# Nanobody variants against a phage tail assembly protein

The target is a phage tail assembly protein from Pseudomonadota.

Target sequence: MSMTAKNDLKPKTDKPSVDLEVPLNTPSGVVNTITFRRGKAKDMMAAQRIESDPARRELVLMTMLAEEKLTPEDLEELDLADLAEVQAAFQSLFLRSTRQRDAVGSEGAAG

Starting nanobody, numbered sequentially along the chain: EVQLVESGGGLVQPGGSLRLSCAASGFSIIYSFMYWVRQAPGKGLEWVSEIYGINGITKYADSVEGRFTISRDNAKNTLYLQMNSLRPEDTAVYYCAKNSYKGDEVSRNLLSRGQGTLVTVSS

Here is the predicted structure of the unmutated complex.
């Protein structure tokens, strides 16, 4: 039996996203969803040059990879439950494939 | 507290070049979306260019793409607009701006902006 059964109608995506329970009100507009593009090593290196504090560096990198117009200041206003989901989606970018993410995601959710 | 001070405007002939500067204080431009906007005589504000300080990614209005270059010097907390191949229709007051929770609305964003610098392109 192949993996082409009806459940394979869901497309694979390299862009994990989170629909926010509490929308962010930013100067650029209301953000209801945060979507991340794939990151490259240069993105991480740039974030490291900008921020020495690991927590702030994570926010910086998130804004670099987000498709929505977000600043670190905007992310500091996330509802904590939404932050947890955003962090999970962000951490999924460090997995080698979306298929491995589905298998490994429950183990890495503590992230 | 937040201040943006534009400079570098002047009178230039068509085909000429100018470089605008914007000195920012009260915040760090590296964490901001920064903009150049302009207002031609008798018209509303027009978005010209955008840069995100963290990654340096730029965007331009179609009317200036290929002729204008936005840049910044994070260490000097300064934004620049290099304007080449200037045309009479580029005549405007140019403002630098940042997204702000307390700025006036410009285009579809809340923006804080400076006093502006006049660019006149005329023979």
């Amino acid at each position: 039996m192949s993996m082409t059964a009806k459940n394979d109608l869901k497309p694979k995506t390299d862009k994990p996203s989170v629909d926010l329970e509490v929308p962010l009100n930013t100067p650029s507009g209301v953000v209801n969803t945060i979507t991340f593009r794939r990151g490259k090593a240069k993105d991480m290196m740039a974030a490291q040059r900008i921020e020495s504090d690991p927590a702030r560096r994570e926010l910086v990198l998130m804004t670099m990879l987000a498709e929505e117009k977000l600043t670190p200041e905007d992310l500091e206003e996330l509802d904590l439950a939404d932050l947890a989901e955003v962090q999970a989606a962000f951490q999924s970018l460090f997995l080698r494939s979306t298929r491995q993410r589905d298998a490994v995601g429950s183990e890495g959710a503590a992230g | 507290e937040v201040q943006l001070v534009e400079s570098g405007g002047g009178l230039v002939q068509p085909g000429g070049s100018l470089r605008l500067s914007c000195a920012a204080s009260g915040f760090s431009i590296i964490y901001s979306f920064m903009y150049w906007v302009r207002q031609a005589p008798g018209k509303g504000l027009e978005w010209v260019s955008e840069i995100y300080g963290i990654n340096g990614i730029t965007k331009y209005a179609d009317s200036v793409e290929g002729r204008f270059t936005i840049s910044r010097d994070n260490a000097k907390n300064t934004l620049y607009l290099q304007m080449n191949s200037l045309r009479p229709e580029d005549t405007a007051v140019y403002y630098c701006a940042k997204n702000s929770y307390k700025g006036d609305e410009v285009s579809r964003n809340l923006l804080s902006r400076g006093q502006g610098t006049l660019v006149t392109v005329s023979s």

All structures and binding effects described here are computed, and none has been measured.

## The Pro27 loop and the Thr63 helix of the target

Round 1 puts isoleucine in place of Asn99 in the binder's CDR3, and the variant comes out behind the starting design in the prediction. Asn99 rests against target Pro27 and hydrogen-bonds to target Ser28. An isoleucine side chain cannot form that bond, but the variant has no reliable modelled pose, so the cause is uncertain.

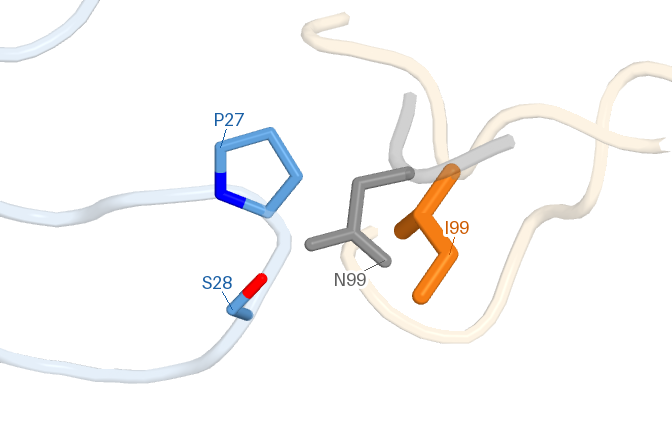
Isoleucine (orange) in place of binder Asn99 (gray), with target Pro27 and Ser28 in blue. These views use one predicted model apiece and draw its polar contacts as dashes; the description keeps to bonds found in a majority of the models.

With glutamate in place of Tyr52 in CDR2, round 2 comes out far behind. The tyrosine lies against target Thr63 and hydrogen-bonds both to it and to the backbone of target Leu70. A shorter, charged side chain probably cannot replace this combination of ring and hydroxyl, although the mutant cannot be placed with confidence.

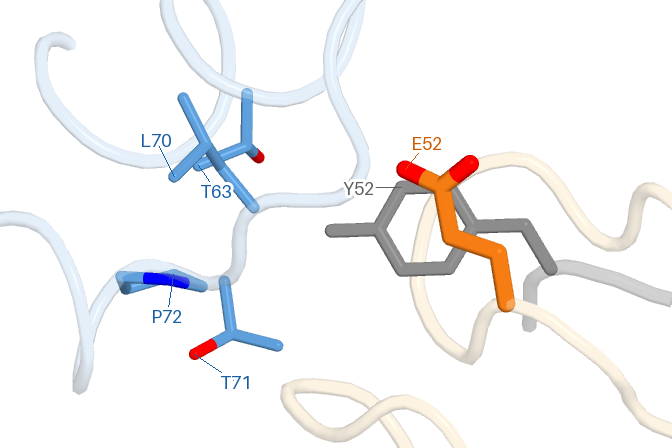
Glutamate in place of binder Tyr52, with target Thr63, Leu70, Thr71 and Pro72.

Round 3, glutamate in place of Tyr101 in CDR3, falls behind in the prediction. Tyr101 packs against target Pro27 and Glu73 and hydrogen-bonds to target Asp74. Repulsion from those acidic residues is a plausible cause, with no dependable pose to confirm it. The starting design remains the current lead.

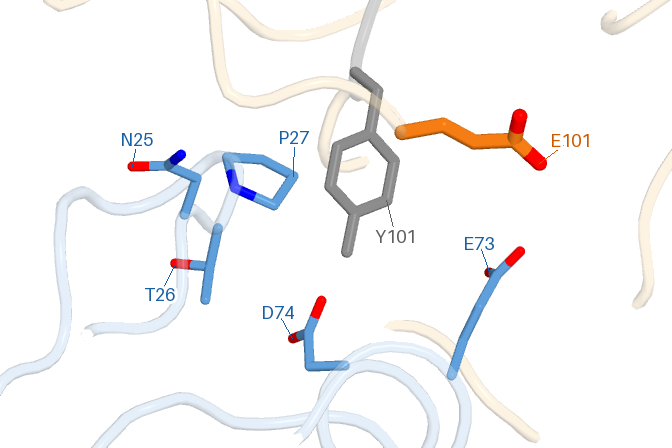
Glutamate in place of binder Tyr101, with target Pro27, Glu73 and Asp74.

## CDR3 around target Pro27 and Ser28

In round 4, glycine in place of Arg108 comes out far ahead in the prediction. The arginine only grazes target Ser28, and the glycine hardly meets target Pro27 and Ser28. Next door, however, binder Asn109 gains a hydrogen bond to Ser28. Glycine allows backbone angles that other residues disfavor, so it may let the loop settle into a better position. This variant becomes the current lead.

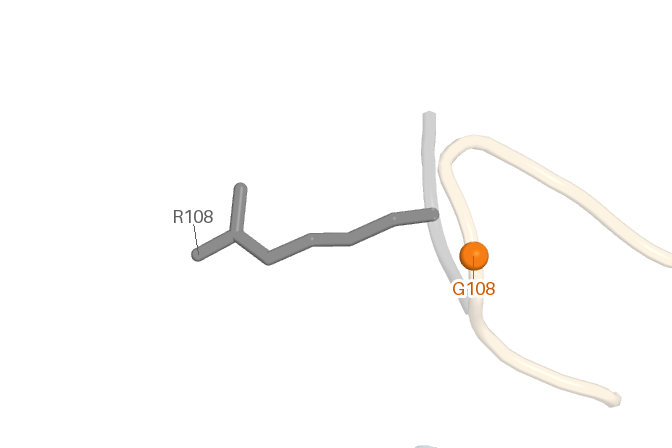
Glycine in place of binder Arg108, with no target residue near enough to draw.

Tyrosine in place of Ser100 leaves round 5 far behind the current lead. The serine just brushes target Pro27, and the tyrosine finds no lasting contact. Binder Tyr101 loses its hold on target Glu73 and Asp74, and binder Tyr52 leaves target Thr71, while binder Tyr31 picks up target Pro72. The added bulk seems to shift the binder and dislodge a useful neighbor.

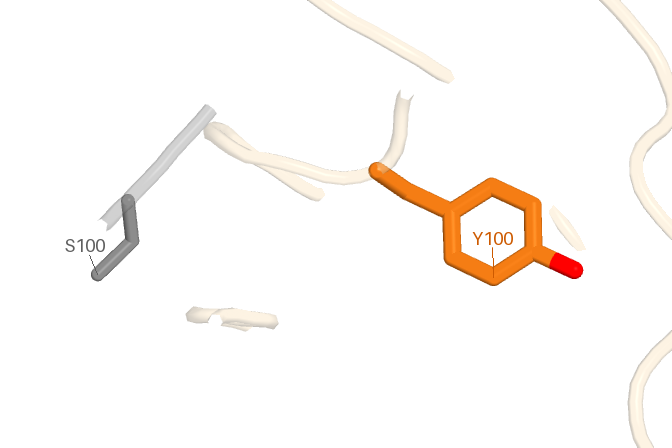
Tyrosine in place of binder Ser100, with the old binder laid onto the new pose and no target residue close enough to show.

Round 6 tries valine in place of Asn99, and the prediction puts it far behind. In the current lead, Asn99 simply rests on target Pro27, as valine does too. Binder Tyr101 trades target Glu73 for contacts with target Asn25 and Thr26, and binder Tyr52 loses target Thr71. Valine and isoleucine are both nonpolar and branched near the backbone, which may suit this part of the loop poorly.

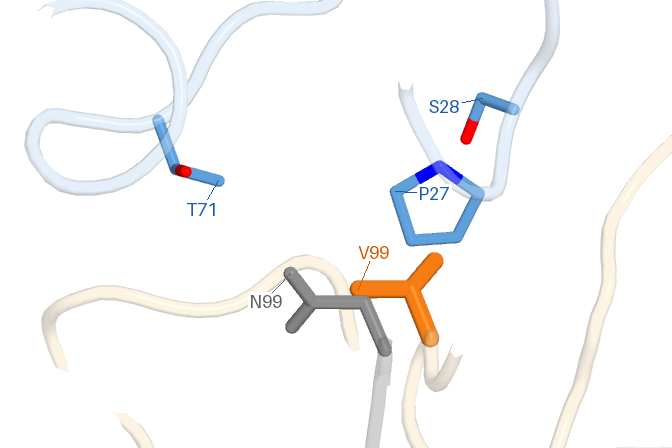
Valine in place of binder Asn99, with target Pro27, Ser28 and Thr71.

## CDR1 and CDR2 along the target's helices

Round 7 places tryptophan in place of Tyr31 in CDR1 and comes out behind. Tyrosine covers target Ile50 and Val60 and hydrogen-bonds to target Glu51, whereas tryptophan keeps only the Val60 contact. The larger ring apparently cannot match both the hydrophobic surface and the acid beside it.

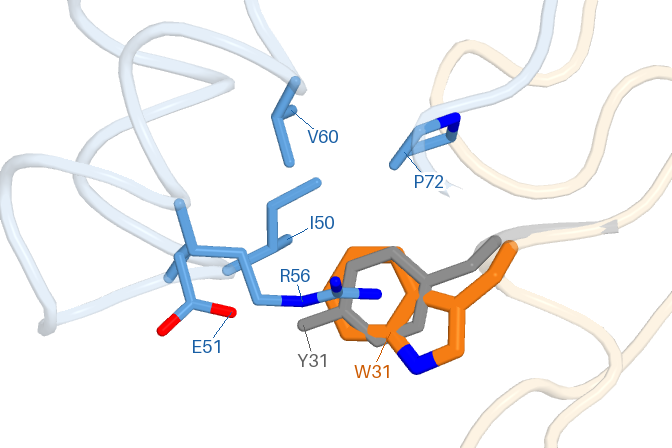
Tryptophan in place of binder Tyr31, with target Ile50, Glu51 and Val60.

Threonine in place of Asn55 in CDR2 brings round 8 out ahead in the prediction. Asparagine has no stable partner here, while threonine sits against target Met64, plausibly because its methyl group suits that nonpolar side chain. The gain comes even though binder Tyr52 gives up its hydrogen bond to the target's Leu70 backbone and its contact with Thr71. The current lead now carries Thr55 and Gly108.

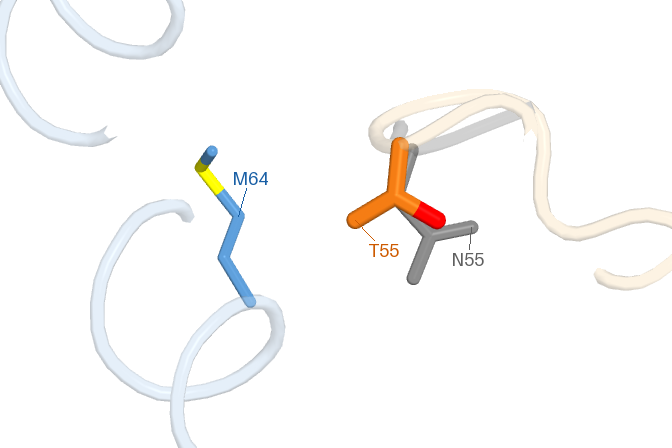
Threonine in place of binder Asn55, with target Met64.

In round 9, isoleucine in place of Thr55 comes out far behind. The contact with target Met64 disappears, binder Tyr35 loses its hydrogen bond to target Lys69, and binder Tyr52 lets go of target Thr63. Greater hydrophobicity is evidently not enough, and the site may have room only for a small side chain.

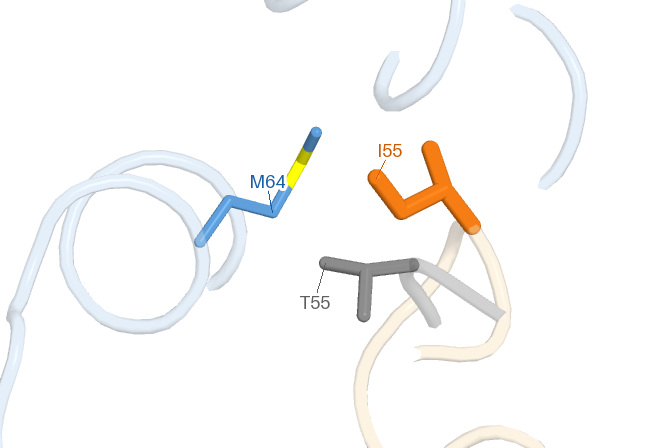
Isoleucine in place of binder Thr55, with target Met64.

## The base of CDR3 and the tip of CDR2

Round 10 has isoleucine in place of Leu111 and comes out ahead in the prediction. Neither residue touches the target consistently, so the contacts do not explain the result. Ile111 joins Thr55 and Gly108 in the current lead.

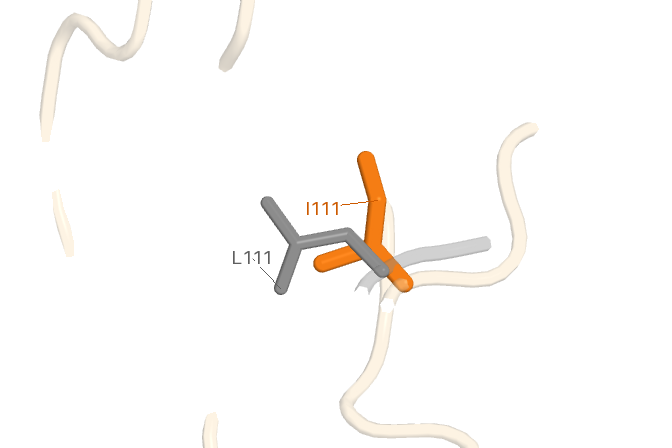
Isoleucine in place of binder Leu111, with no target residue within drawing range.

With tyrosine in place of Ile54, round 11 lands far behind. Isoleucine nestles among target Ile50, Val60, Met64 and Pro72. Tyrosine keeps the others but loses Met64, and it adds a hydrogen bond to target Glu51. That bond does not appear to make up for a long, flat ring fitting the hydrophobic patch less well.

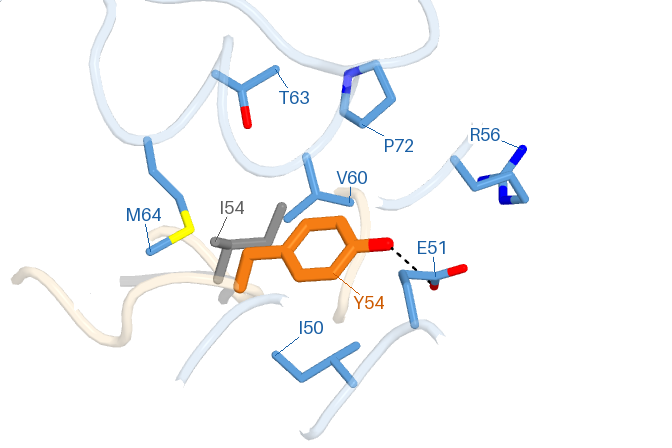
Tyrosine in place of binder Ile54, with target Ile50, Glu51, Val60, Met64 and Pro72.

Round 12 tests valine in place of Asn99 on the updated lead, and it comes out far behind in the prediction. Both side chains lean on target Pro27, and the only contact lost is between binder Tyr31 and target Val60. So small a change hardly accounts for the result, which again suggests that asparagine supports the loop's shape.

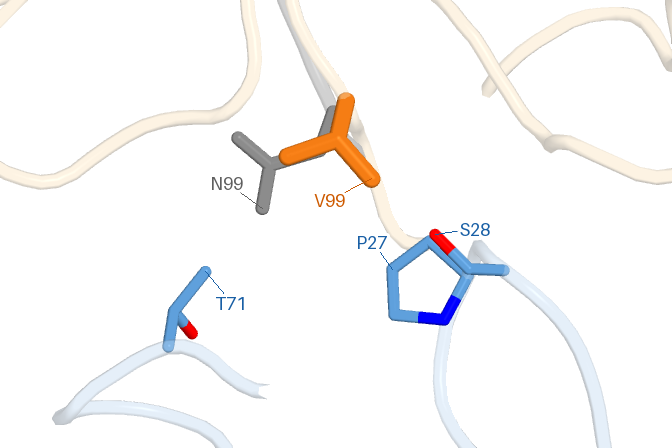
Valine in place of binder Asn99, shown with target Pro27, Ser28 and Thr71.

Arginine in place of Leu110, in round 13, comes out about level with the current lead. Either residue packs against target Pro27 and forms a backbone-to-backbone hydrogen bond with it, and binder Tyr101 adds a contact with target Thr26. The tolerance may arise because the bond needs no particular side chain and arginine's aliphatic stem can stand in for leucine. Leu110 stays.

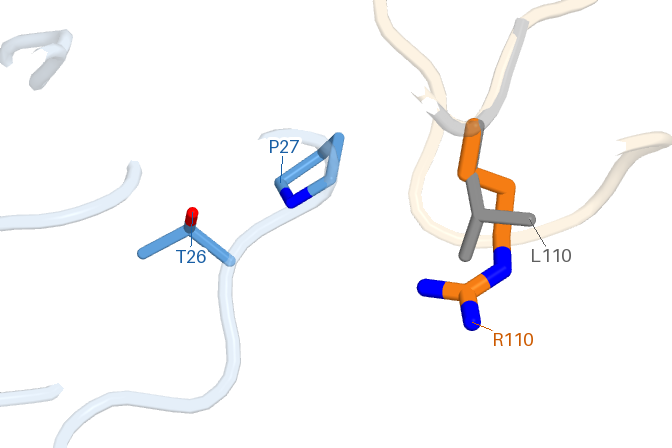
Arginine in place of binder Leu110, with target Thr26 and Pro27.

## The patch around target Ile50 and Met64

Round 14 puts arginine in place of Ile30, and the prediction is essentially unchanged. Both residues lie against target Ile50. The arginine probably offers its carbon chain to the target and leaves its charge in solvent. The mutation is not carried forward.

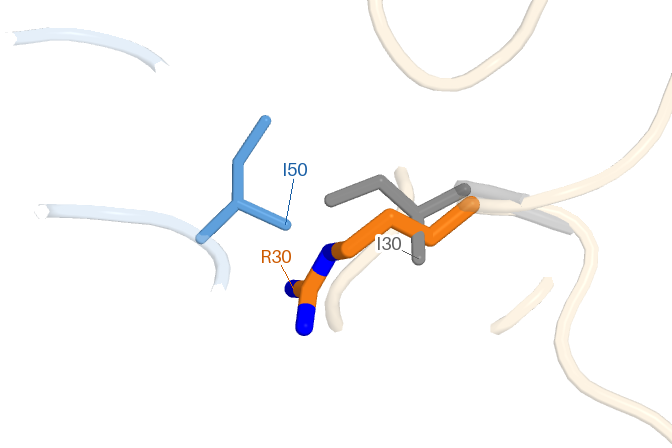
Arginine in place of binder Ile30, with target Ile50.

In round 15, glycine in place of Ile54 comes out behind. Packing against target Ile50, Val60, Met64 and Pro72 dwindles to faint contact with Ile50 and Met64. Binder Tyr31 reaches target Pro72 and binder Phe33 reaches target Leu70, which may soften the loss. Leaving this patch bare seems to cost less than fitting a tyrosine into it.

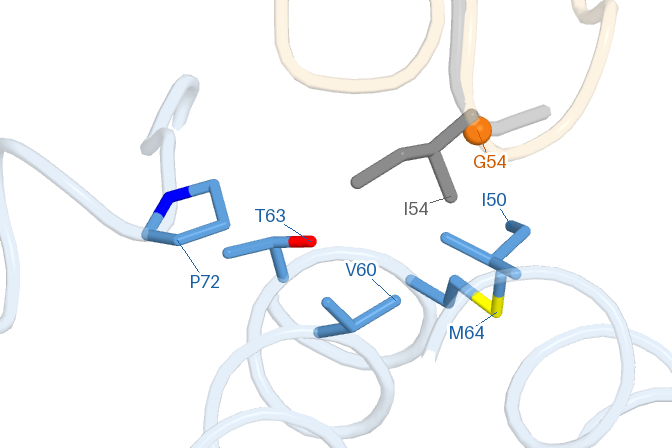
Glycine in place of binder Ile54, with target Ile50, Val60, Met64 and Pro72.

Round 16 returns to isoleucine in place of Thr55, now alongside Ile111, and it comes out far behind in the prediction. Position 55 again loses target Met64, and this time binder Ile54 exchanges target Pro72 for target Ala46. The side effects differ from those in round 9, but both rounds suggest that the larger residue disturbs how CDR2 sits.

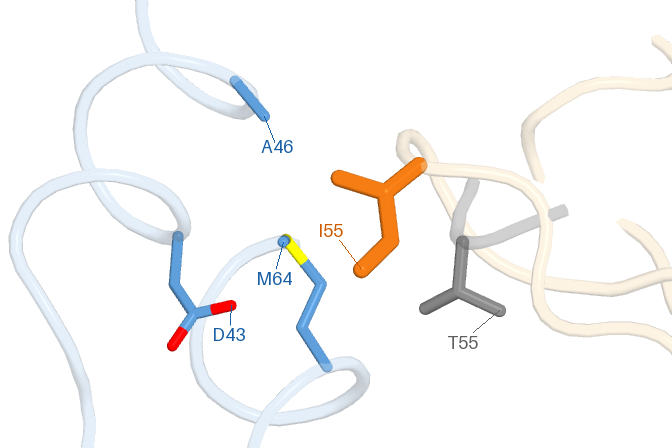
Isoleucine in place of binder Thr55, with target Asp43, Ala46 and Met64.

## The whole interface

The best design is the one from round 10, with threonine in place of Asn55, glycine in place of Arg108 and isoleucine in place of Leu111. It comes out far ahead of the starting nanobody in the prediction, and its interface is modelled with confidence.

Final sequence: EVQLVESGGGLVQPGGSLRLSCAASGFSIIYSFMYWVRQAPGKGLEWVSEIYGITGITKYADSVEGRFTISRDNAKNTLYLQMNSLRPEDTAVYYCAKNSYKGDEVSGNLISRGQGTLVTVSS

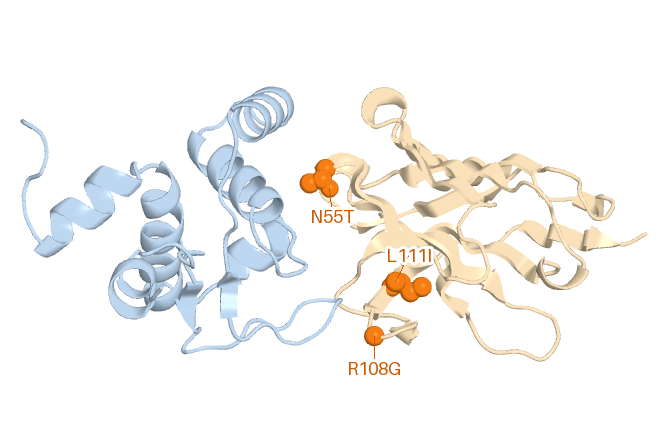
The final complex, with the target in pale blue, the binder in pale orange and the side chains that differ from the start as orange spheres.

On the target's hydrophobic patch of Ile50, Val60, Met64 and Pro72, the predictions favor a medium-sized aliphatic residue, binder Ile54, with the small Thr55 beside it. They also favor tyrosines that both pack and hydrogen-bond: binder Tyr31 bonding to target Glu51, Tyr52 to target Thr63, and Tyr101 to target Asp74. Target Lys69 is held by a salt bridge from binder Glu50, hydrogen bonds from Tyr35 and Asn109, and packing from Phe33, although no round tests these positions.

In CDR3, near target Pro27 and Ser28, the predictions favor polar asparagine at 99, flexible glycine at 108 and isoleucine at 111. Binder positions 30 and 110 accept arginine with little predicted effect. The changes to avoid are glutamate at 52 or 101, branched nonpolar residues at 99, a bulky ring at 100, tryptophan at 31, isoleucine at 55, and either tyrosine or glycine at 54.